A nanobody design review for the ThiamineS protein

The target is the ThiamineS protein from Eubacteriales, and the binder is a nanobody of 124 residues.

Target sequence: MDKPDRIRVFIRYLGVVRLLSGRRGDILEFSQPVTVARVLQHLEELLPDPVFKEVDRQTLVLSPEPGAPGMALRIPDDQDKMVHNGNCLTVVTPVTGG

Starting nanobody sequence: QVQLVESGGGLVQAGDSLTLSCAASGRSLSYYNMGWFRQHPGKEREFVASISASDGSTYYADSVKGRFTISRDDVKNMVYLQMNSLKPEDTAVYYCAAGWKLLSPLARGYYRYWGQGTQVTVSS

The predicted pose of the binder on its target:
């Protein structure tokens, strides 16, 4: 008998983290909807040290799906926001205006 | 990827002071909020104190506020809990914990790495 509430969360790497990780993204699976904090805990466990050391200098964007417009997260303020099936967390190197 | 080892626990009298130490290895503590939690017999671990990696802000449970002080030394990879005016109700196993600095320093569930604990016993 299958469990009905599996969710998939897409992770996208842009900028320096893409180079350091050697891949364009990951797909994470959870048995139920989770918070941004829980997704980040999974990333901390997953990332090797060189990538891990750079993530906190990146911008985190939460979007409804890969490639869609999203909102930049302010951590820890936004850590309790819920992440739903199909949502995407993008780790992106910030581009400054100046 | 962080190993934590507490020390400094022991048996003391009510009113005494005691300093707990936590030595970290693996990754630098500069990436982690650090916390102290305690576990009374038959109970779940409860928050005692934490100190943020990002700005050094400190947080305390109401039951220890004014008596306990948390501090950190990122160069030595050490965390301390100064416990003053100890009471019998402070008797517990004390745990040092580390959680990624992007996460809140207040919630037990955001601390990934834990020490083995050190016993503090306060007799009347």
């Amino acid at each position: 008998m299958d469990k009905p509430d599996r969710i998939r969360v897409f992770i996208r790497y842009l900028g320096v983290v893409r180079l350091l990780s050697g891949r364009r993204g990951d797909i994470l699976e959870f048995s139920q909807p989770v918070t941004v904090a829980r997704v980040l805990q999974h990333l901390e466990e997953l990332l090797p040290d060189p990538v891990f050391k750079e993530v906190d200098r990146q911008t985190l964007v939460l979007s409804p799906e890969p490639g869609a417009p999203g909102m930049a997260l302010r951590i820890p303020d936004d850590q309790d926001k819920m992440v739903h099936n199909g949502n995407c967390l993008t780790v992106v190197t910030p581009v400054t205006g100046g | 990827q962080v190993q934590l080892v507490e020390s400094g626990g022991g048996l003391v009298q009510a009113g005494d002071s005691l300093t707990l130490s936590c030595a970290a290895s693996g990754r630098s503590l500069s990436y982690y909020n650090m916390g102290w939690f305690r576990q009374h017999p038959g109970k779940e671990r409860e928050f005692v104190a934490s100190i943020s990696a990002s700005d050094g802000s400190t947080y305390y449970a109401d039951s220890v506020k004014g008596r306990f002080t948390i501090s950190r030394d990122d160069v030595k990879n050490m965390v301390y809990l100064q416990m003053n005016s100890l009471k019998p109700e402070d008797t517990a196993v004390y745990y040092c914990a580390a959680g990624w600095k992007l996460l809140s320093p207040l919630a037990r569930g955001y601390y990934r790495y834990w020490g083995q604990g050190t016993q503090v016993t306060v007799s009347s």

The site is largely helical. It combines the target's nonpolar Ala37, Leu40 and Phe52 with polar Gln41 and acidic Glu44, Glu45, Asp49 and Asp56, while a loop contributes Gln79 and Asp80. Numbering runs sequentially along each chain and follows no antibody scheme. All structures here are modelled, and every effect on binding is a computed judgment of the interface, not a measurement.

The starting nanobody is the first baseline, and the first candidate changes its arginine 112 to glutamine in CDR3. The arginine lies against the target's Glu45 and forms a salt bridge with it. The calculation strongly disfavors the change. No reliable binding geometry emerges, which suggests that the charge pair matters in this version of the nanobody.

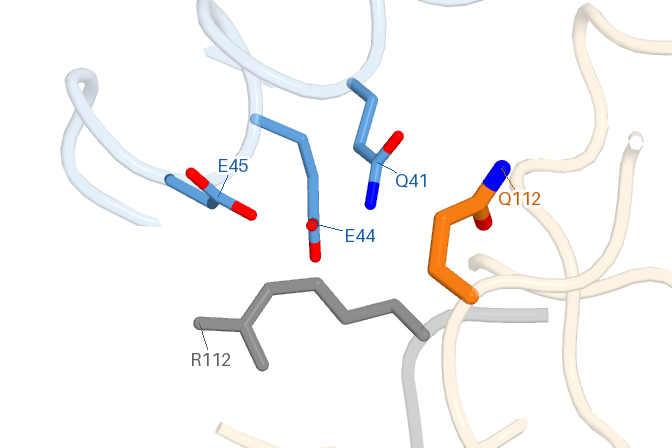
Arginine 112 (gray, the old side chain) to glutamine (orange, the new), with target Gln41, Glu44 and Glu45 in blue. Here and below, any dashes link polar atoms that lie close in one sampled model; a bond that most other predictions lack is treated as absent in the text.

Next comes tryptophan 100 to serine, at a CDR3 position that covers the target's Leu40, Glu44, Phe52 and Val55. This is predicted to destabilize the complex greatly. The binder's placement becomes uncertain, probably because a small polar side chain leaves a mostly hydrophobic patch uncovered.

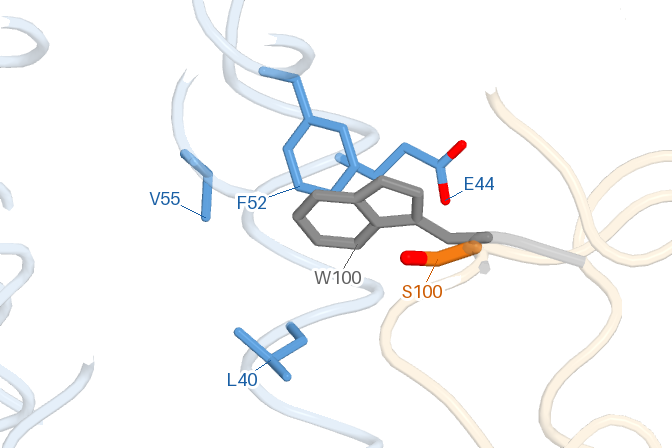
Tryptophan 100 to serine, with target Leu40, Glu44, Phe52 and Val55.

One candidate combines tyrosine 31 to serine in CDR1 with tryptophan 100 to phenylalanine and serine 104 to leucine in CDR3. The tyrosine touches target Phe52 and Lys53, the tryptophan covers the hydrophobic patch, and the serine has a backbone hydrogen bond to target Gln79. The result is far inferior by the score. It yields no dependable structure, and the three effects cannot be separated.

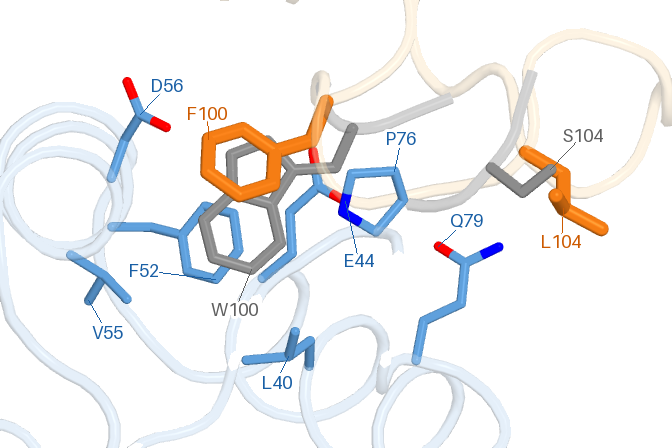
Tryptophan 100 to phenylalanine and serine 104 to leucine, with target Leu40, Phe52 and Gln79.

Another changes leucine 103 to tryptophan, serine 104 to glutamine and glycine 109 to serine, all in CDR3. The leucine rests on target Ala37, Leu40 and Gln41, while the serine and glycine make backbone hydrogen bonds to target Gln79 and Gln41, respectively. This set is heavily disfavored by the calculation. Its contacts are unresolved, and crowding by the bulky indole is only one possible cause.

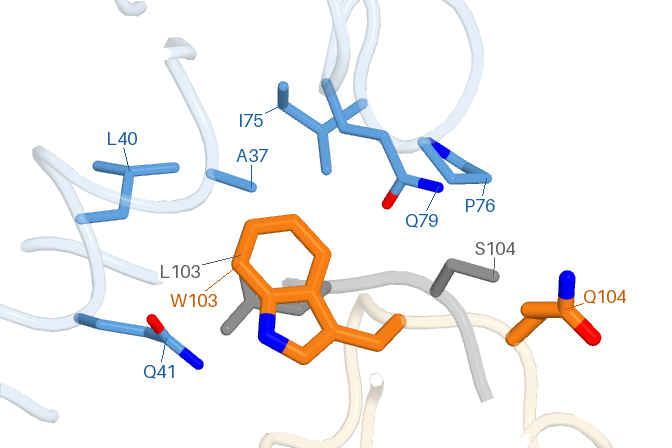
Leucine 103 to tryptophan and serine 104 to glutamine, with target Ala37, Leu40, Gln41 and Gln79.

Changing tryptophan 100 to tyrosine puts a different ring in the position that meets target Leu40, Glu44, Phe52 and Val55. A large destabilization of the complex is predicted, with no trustworthy arrangement of the two chains. Aromatic character alone appears insufficient, and the hydroxyl may suit the patch poorly.

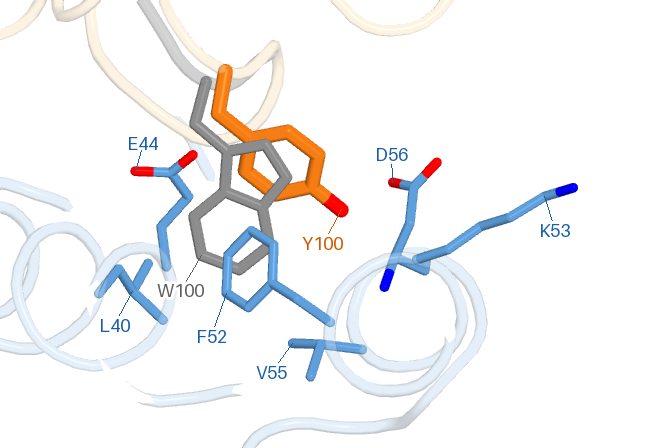
Tryptophan 100 to tyrosine, with target Leu40, Glu44, Phe52 and Val55.

Serine 104 to proline, glycine 109 to aspartate and tyrosine 111 to lysine come together in CDR3. The serine and glycine hold the backbone bonds to target Gln79 and Gln41, whereas the tyrosine has no consistent partner on the target. By the score, this candidate is much inferior, and its position is unsettled. Proline could distort the loop, or aspartate could be repelled by the acidic helix, but neither is tested alone.

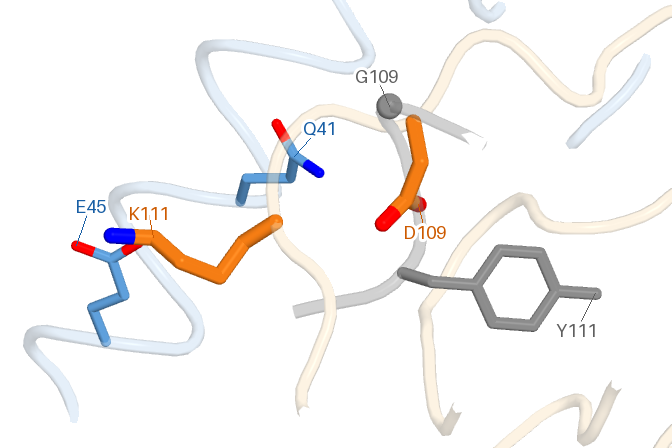
Glycine 109 to aspartate and tyrosine 111 to lysine, overlaid on the baseline pose with target Gln41 and Glu45.

In CDR1, arginine 27 to lysine alters a residue that forms salt bridges with target Glu44 and Asp49 and leans on Phe52. The calculation disfavors it and gives no firm view of the lysine's contacts. Since the charge is retained, arginine's broad guanidinium group may be what allows it to engage both acids.

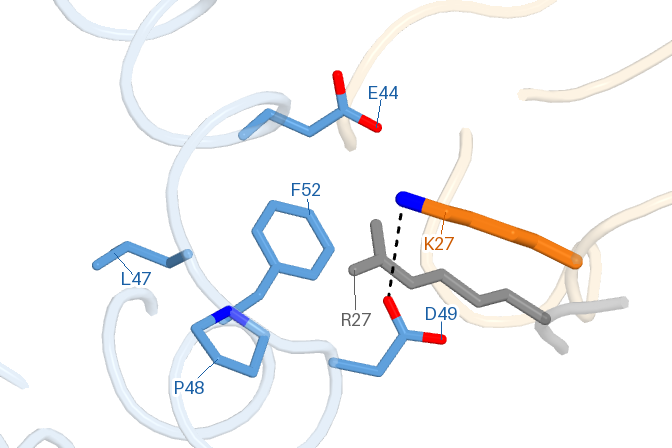
Arginine 27 to lysine, with target Glu44, Asp49 and Phe52.

The next candidate joins serine 54 to threonine in CDR2 with lysine 101 to arginine and glycine 109 to glutamine in CDR3. The serine makes no lasting target contact, the lysine lies against target Asp56 in a salt bridge, and the glycine has its backbone bond to target Gln41. Together they are predicted to stabilize the complex, and all three enter the baseline.

The binder's Arg101 keeps the salt bridge, Gln109 keeps the backbone bond, and Thr54 still lacks a regular partner. Elsewhere, binder Leu102 now reaches target Leu40 and Ile75, and binder Tyr110 gains a hydrogen bond to target Gln79. A better seated CDR3 is a plausible explanation, though no single change can take the credit.

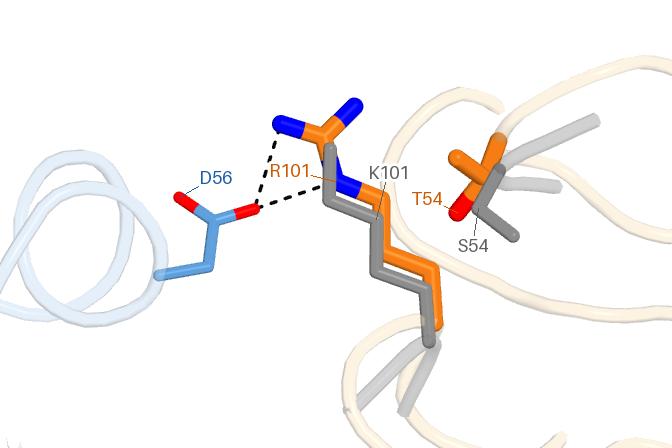
Lysine 101 to arginine and serine 54 to threonine, with target Asp56.

Tyrosine 31 to leucine replaces the CDR1 ring that sits against target Phe52 and Lys53. The candidate is far inferior to the new baseline by the score. Its interface cannot be assigned with confidence, but leucine may lack the reach and flat face that these neighbors accommodate.

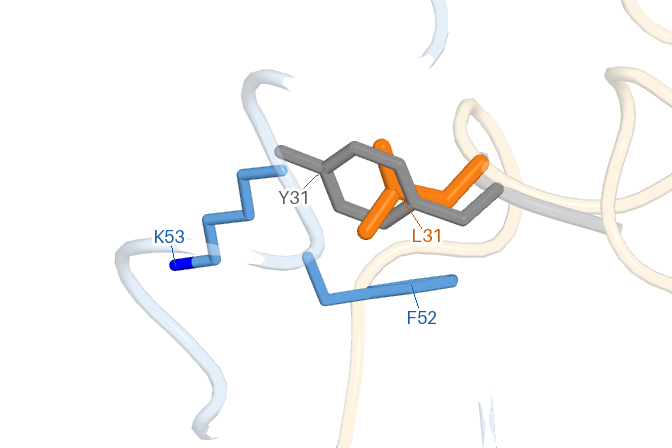
Tyrosine 31 to leucine, with target Phe52 and Lys53.

Arginine 27 to asparagine is then combined with arginine 101 to histidine and serine 104 to histidine. In this baseline, binder Arg27 pairs with target Glu44 and Asp49, bonds to the backbone of Glu44 and Leu47, and touches Phe52. The other two positions engage target Asp56 and Gln79. The calculation sharply disfavors the combination and leaves the binding mode undefined. Removing two positive charges opposite an acidic surface is a likely contributor.

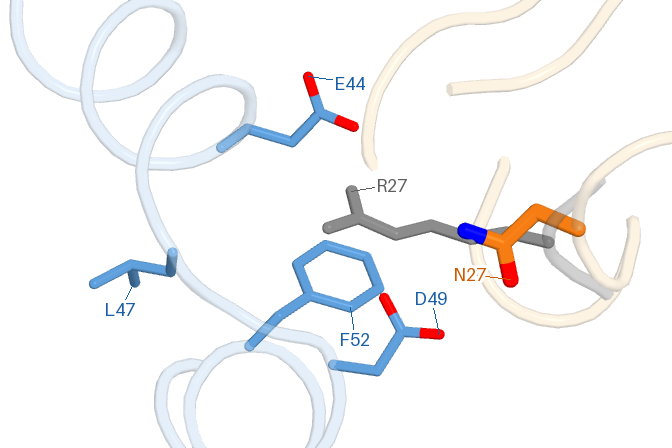
Arginine 27 to asparagine, overlaid on the baseline pose with target Glu44, Leu47, Asp49 and Phe52.

Serine 104 to asparagine changes only the residue with the backbone bond to target Gln79. It is predicted to destabilize the complex. That bond survives, but binder Leu102 loses target Leu40 and Ile75, and binder Arg27 loses its bond to the target's Glu44 backbone. The larger side chain may shift how the loops sit.

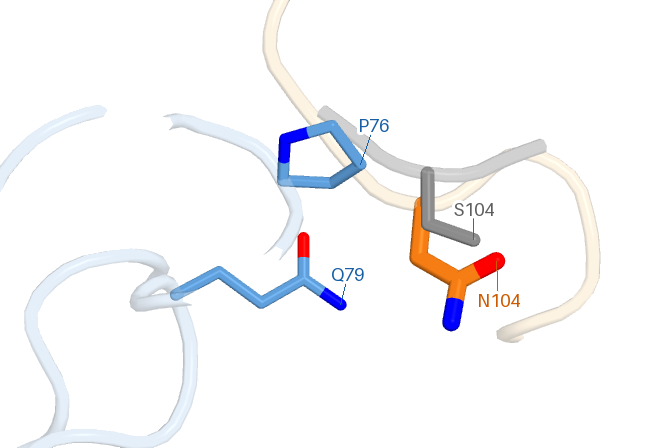
Serine 104 to asparagine, with target Pro76 and Gln79.

Tyrosine 113 to asparagine affects a CDR3 residue that both lies against target Glu44 and hydrogen bonds to it. This is strongly disfavored by the calculation, and no credible complex results. Asparagine can form hydrogen bonds but is probably too short to fill both roles.

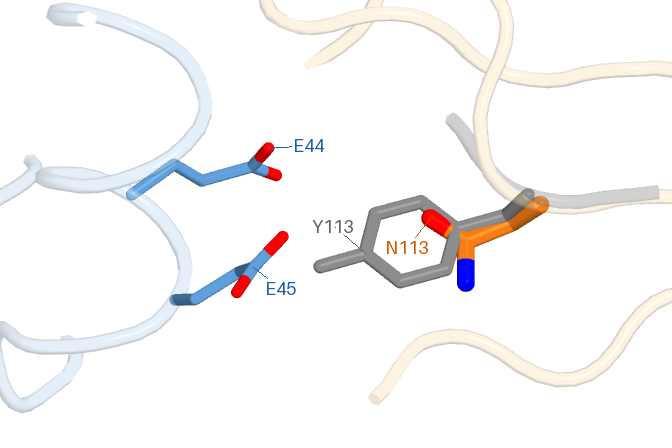
Tyrosine 113 to asparagine, with target Glu44 and Glu45.

Tyrosine 113 to glutamate replaces the same partner of target Glu44. The score marks it as far inferior. The new contacts are uncertain, but the change removes the ring and probably adds repulsion from the target's Glu44 and Glu45.

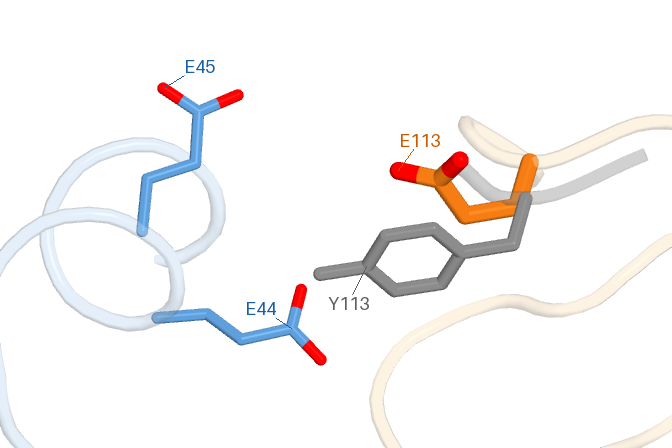
Tyrosine 113 to glutamate, with target Glu44 and Glu45.

Arginine 112 to glutamine returns, now on the baseline carrying Thr54, Arg101 and Gln109, where the arginine still forms a salt bridge with target Glu45. The calculation favors the change, and it joins the baseline. The glutamine rests against target Gln41, hydrogen bonds to its backbone and also bonds to target Glu44, which apparently more than repays the lost charge pair. Because the same change was strongly disfavored in the starting nanobody, its value seems to depend on one or more of the three intervening changes.

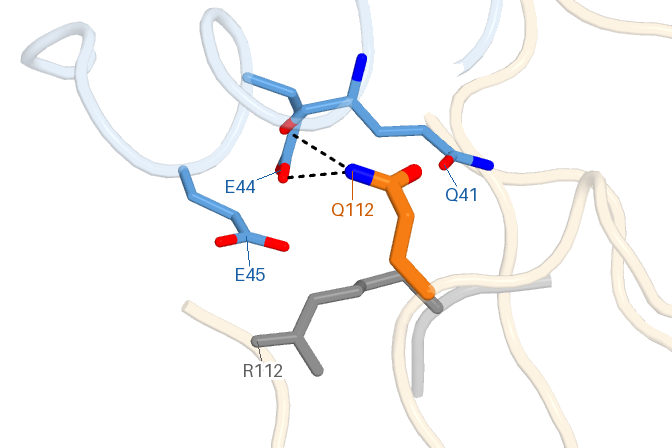
Arginine 112 to glutamine, with target Gln41, Glu44 and Glu45.

Tryptophan 100 to isoleucine exchanges the ring over target Leu40, Glu44, Phe52 and Val55 for a branched aliphatic group. This candidate is superior by the score and becomes the baseline. Isoleucine retains all of those partners except Val55. The binder's Arg27 and Tyr31 no longer touch target Phe52, and Arg27 settles against target Asp49. A compact, wholly nonpolar shape may fit the patch well, although serine, phenylalanine and tyrosine were tried on an earlier baseline, so the comparison is indirect.

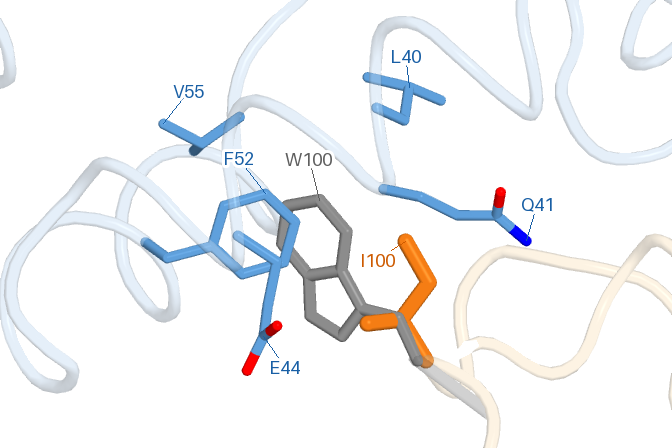
Tryptophan 100 to isoleucine, with target Leu40, Glu44, Phe52 and Val55.

Leucine 103 to phenylalanine alters a CDR3 residue that now contacts target Ala37 and Gln41. It is predicted to destabilize the complex severely, and the nanobody is no longer placed reliably. The space beside the helix may be too tight for a rigid ring, which would also fit the earlier candidate with tryptophan here.

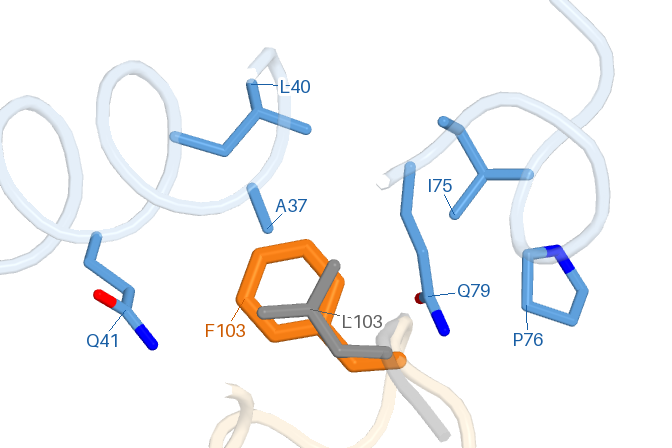
Leucine 103 to phenylalanine, with target Ala37, Leu40 and Gln41.

The best design carries serine 54 to threonine, tryptophan 100 to isoleucine, lysine 101 to arginine, glycine 109 to glutamine and arginine 112 to glutamine. It is far superior to the start by the score, and its interface is predicted with confidence.

Final nanobody sequence: QVQLVESGGGLVQAGDSLTLSCAASGRSLSYYNMGWFRQHPGKEREFVASISATDGSTYYADSVKGRFTISRDDVKNMVYLQMNSLKPEDTAVYYCAAGIRLLSPLARQYYQYWGQGTQVTVSS

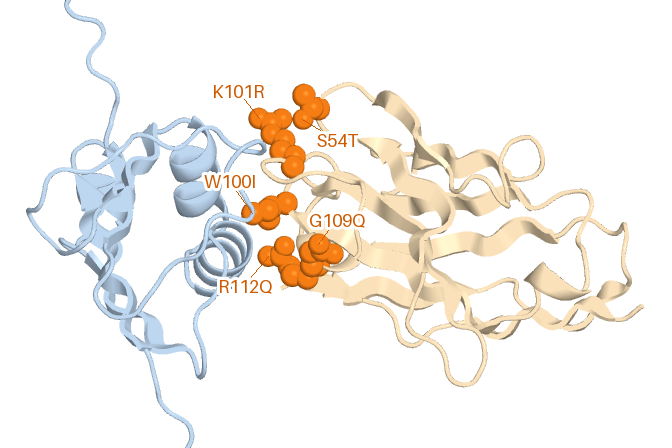
The whole final complex, with the target pale blue, the binder pale orange and side chains that differ from the start as orange spheres.

The predictions favor a binder that surrounds target Glu44 with polar partners, here Arg27, Tyr32, Gln112 and Tyr113. They favor arginine at binder position 27, which also reaches target Asp49, a positive residue at 101 opposite target Asp56, and tyrosine at 31 beside target Lys53. Nonpolar packing comes from binder Ile100 on target Leu40 and Phe52, and binder Leu103 on target Ala37. The binder's Ser104 and Gln109 supply backbone bonds, and its Tyr110, never varied, engages target Gln79 and Asp80.

The calculations argue against replacing the binder's tyrosines at 31 and 113, placing polar residues at 100 or enlarging 103 and 104. Added negative charge facing the acidic helix also looks unfavorable. Binder Gln112 and Ile100 are favored only in designs that already carry Thr54, Arg101 and Gln109, so the predictions support keeping them together as a set.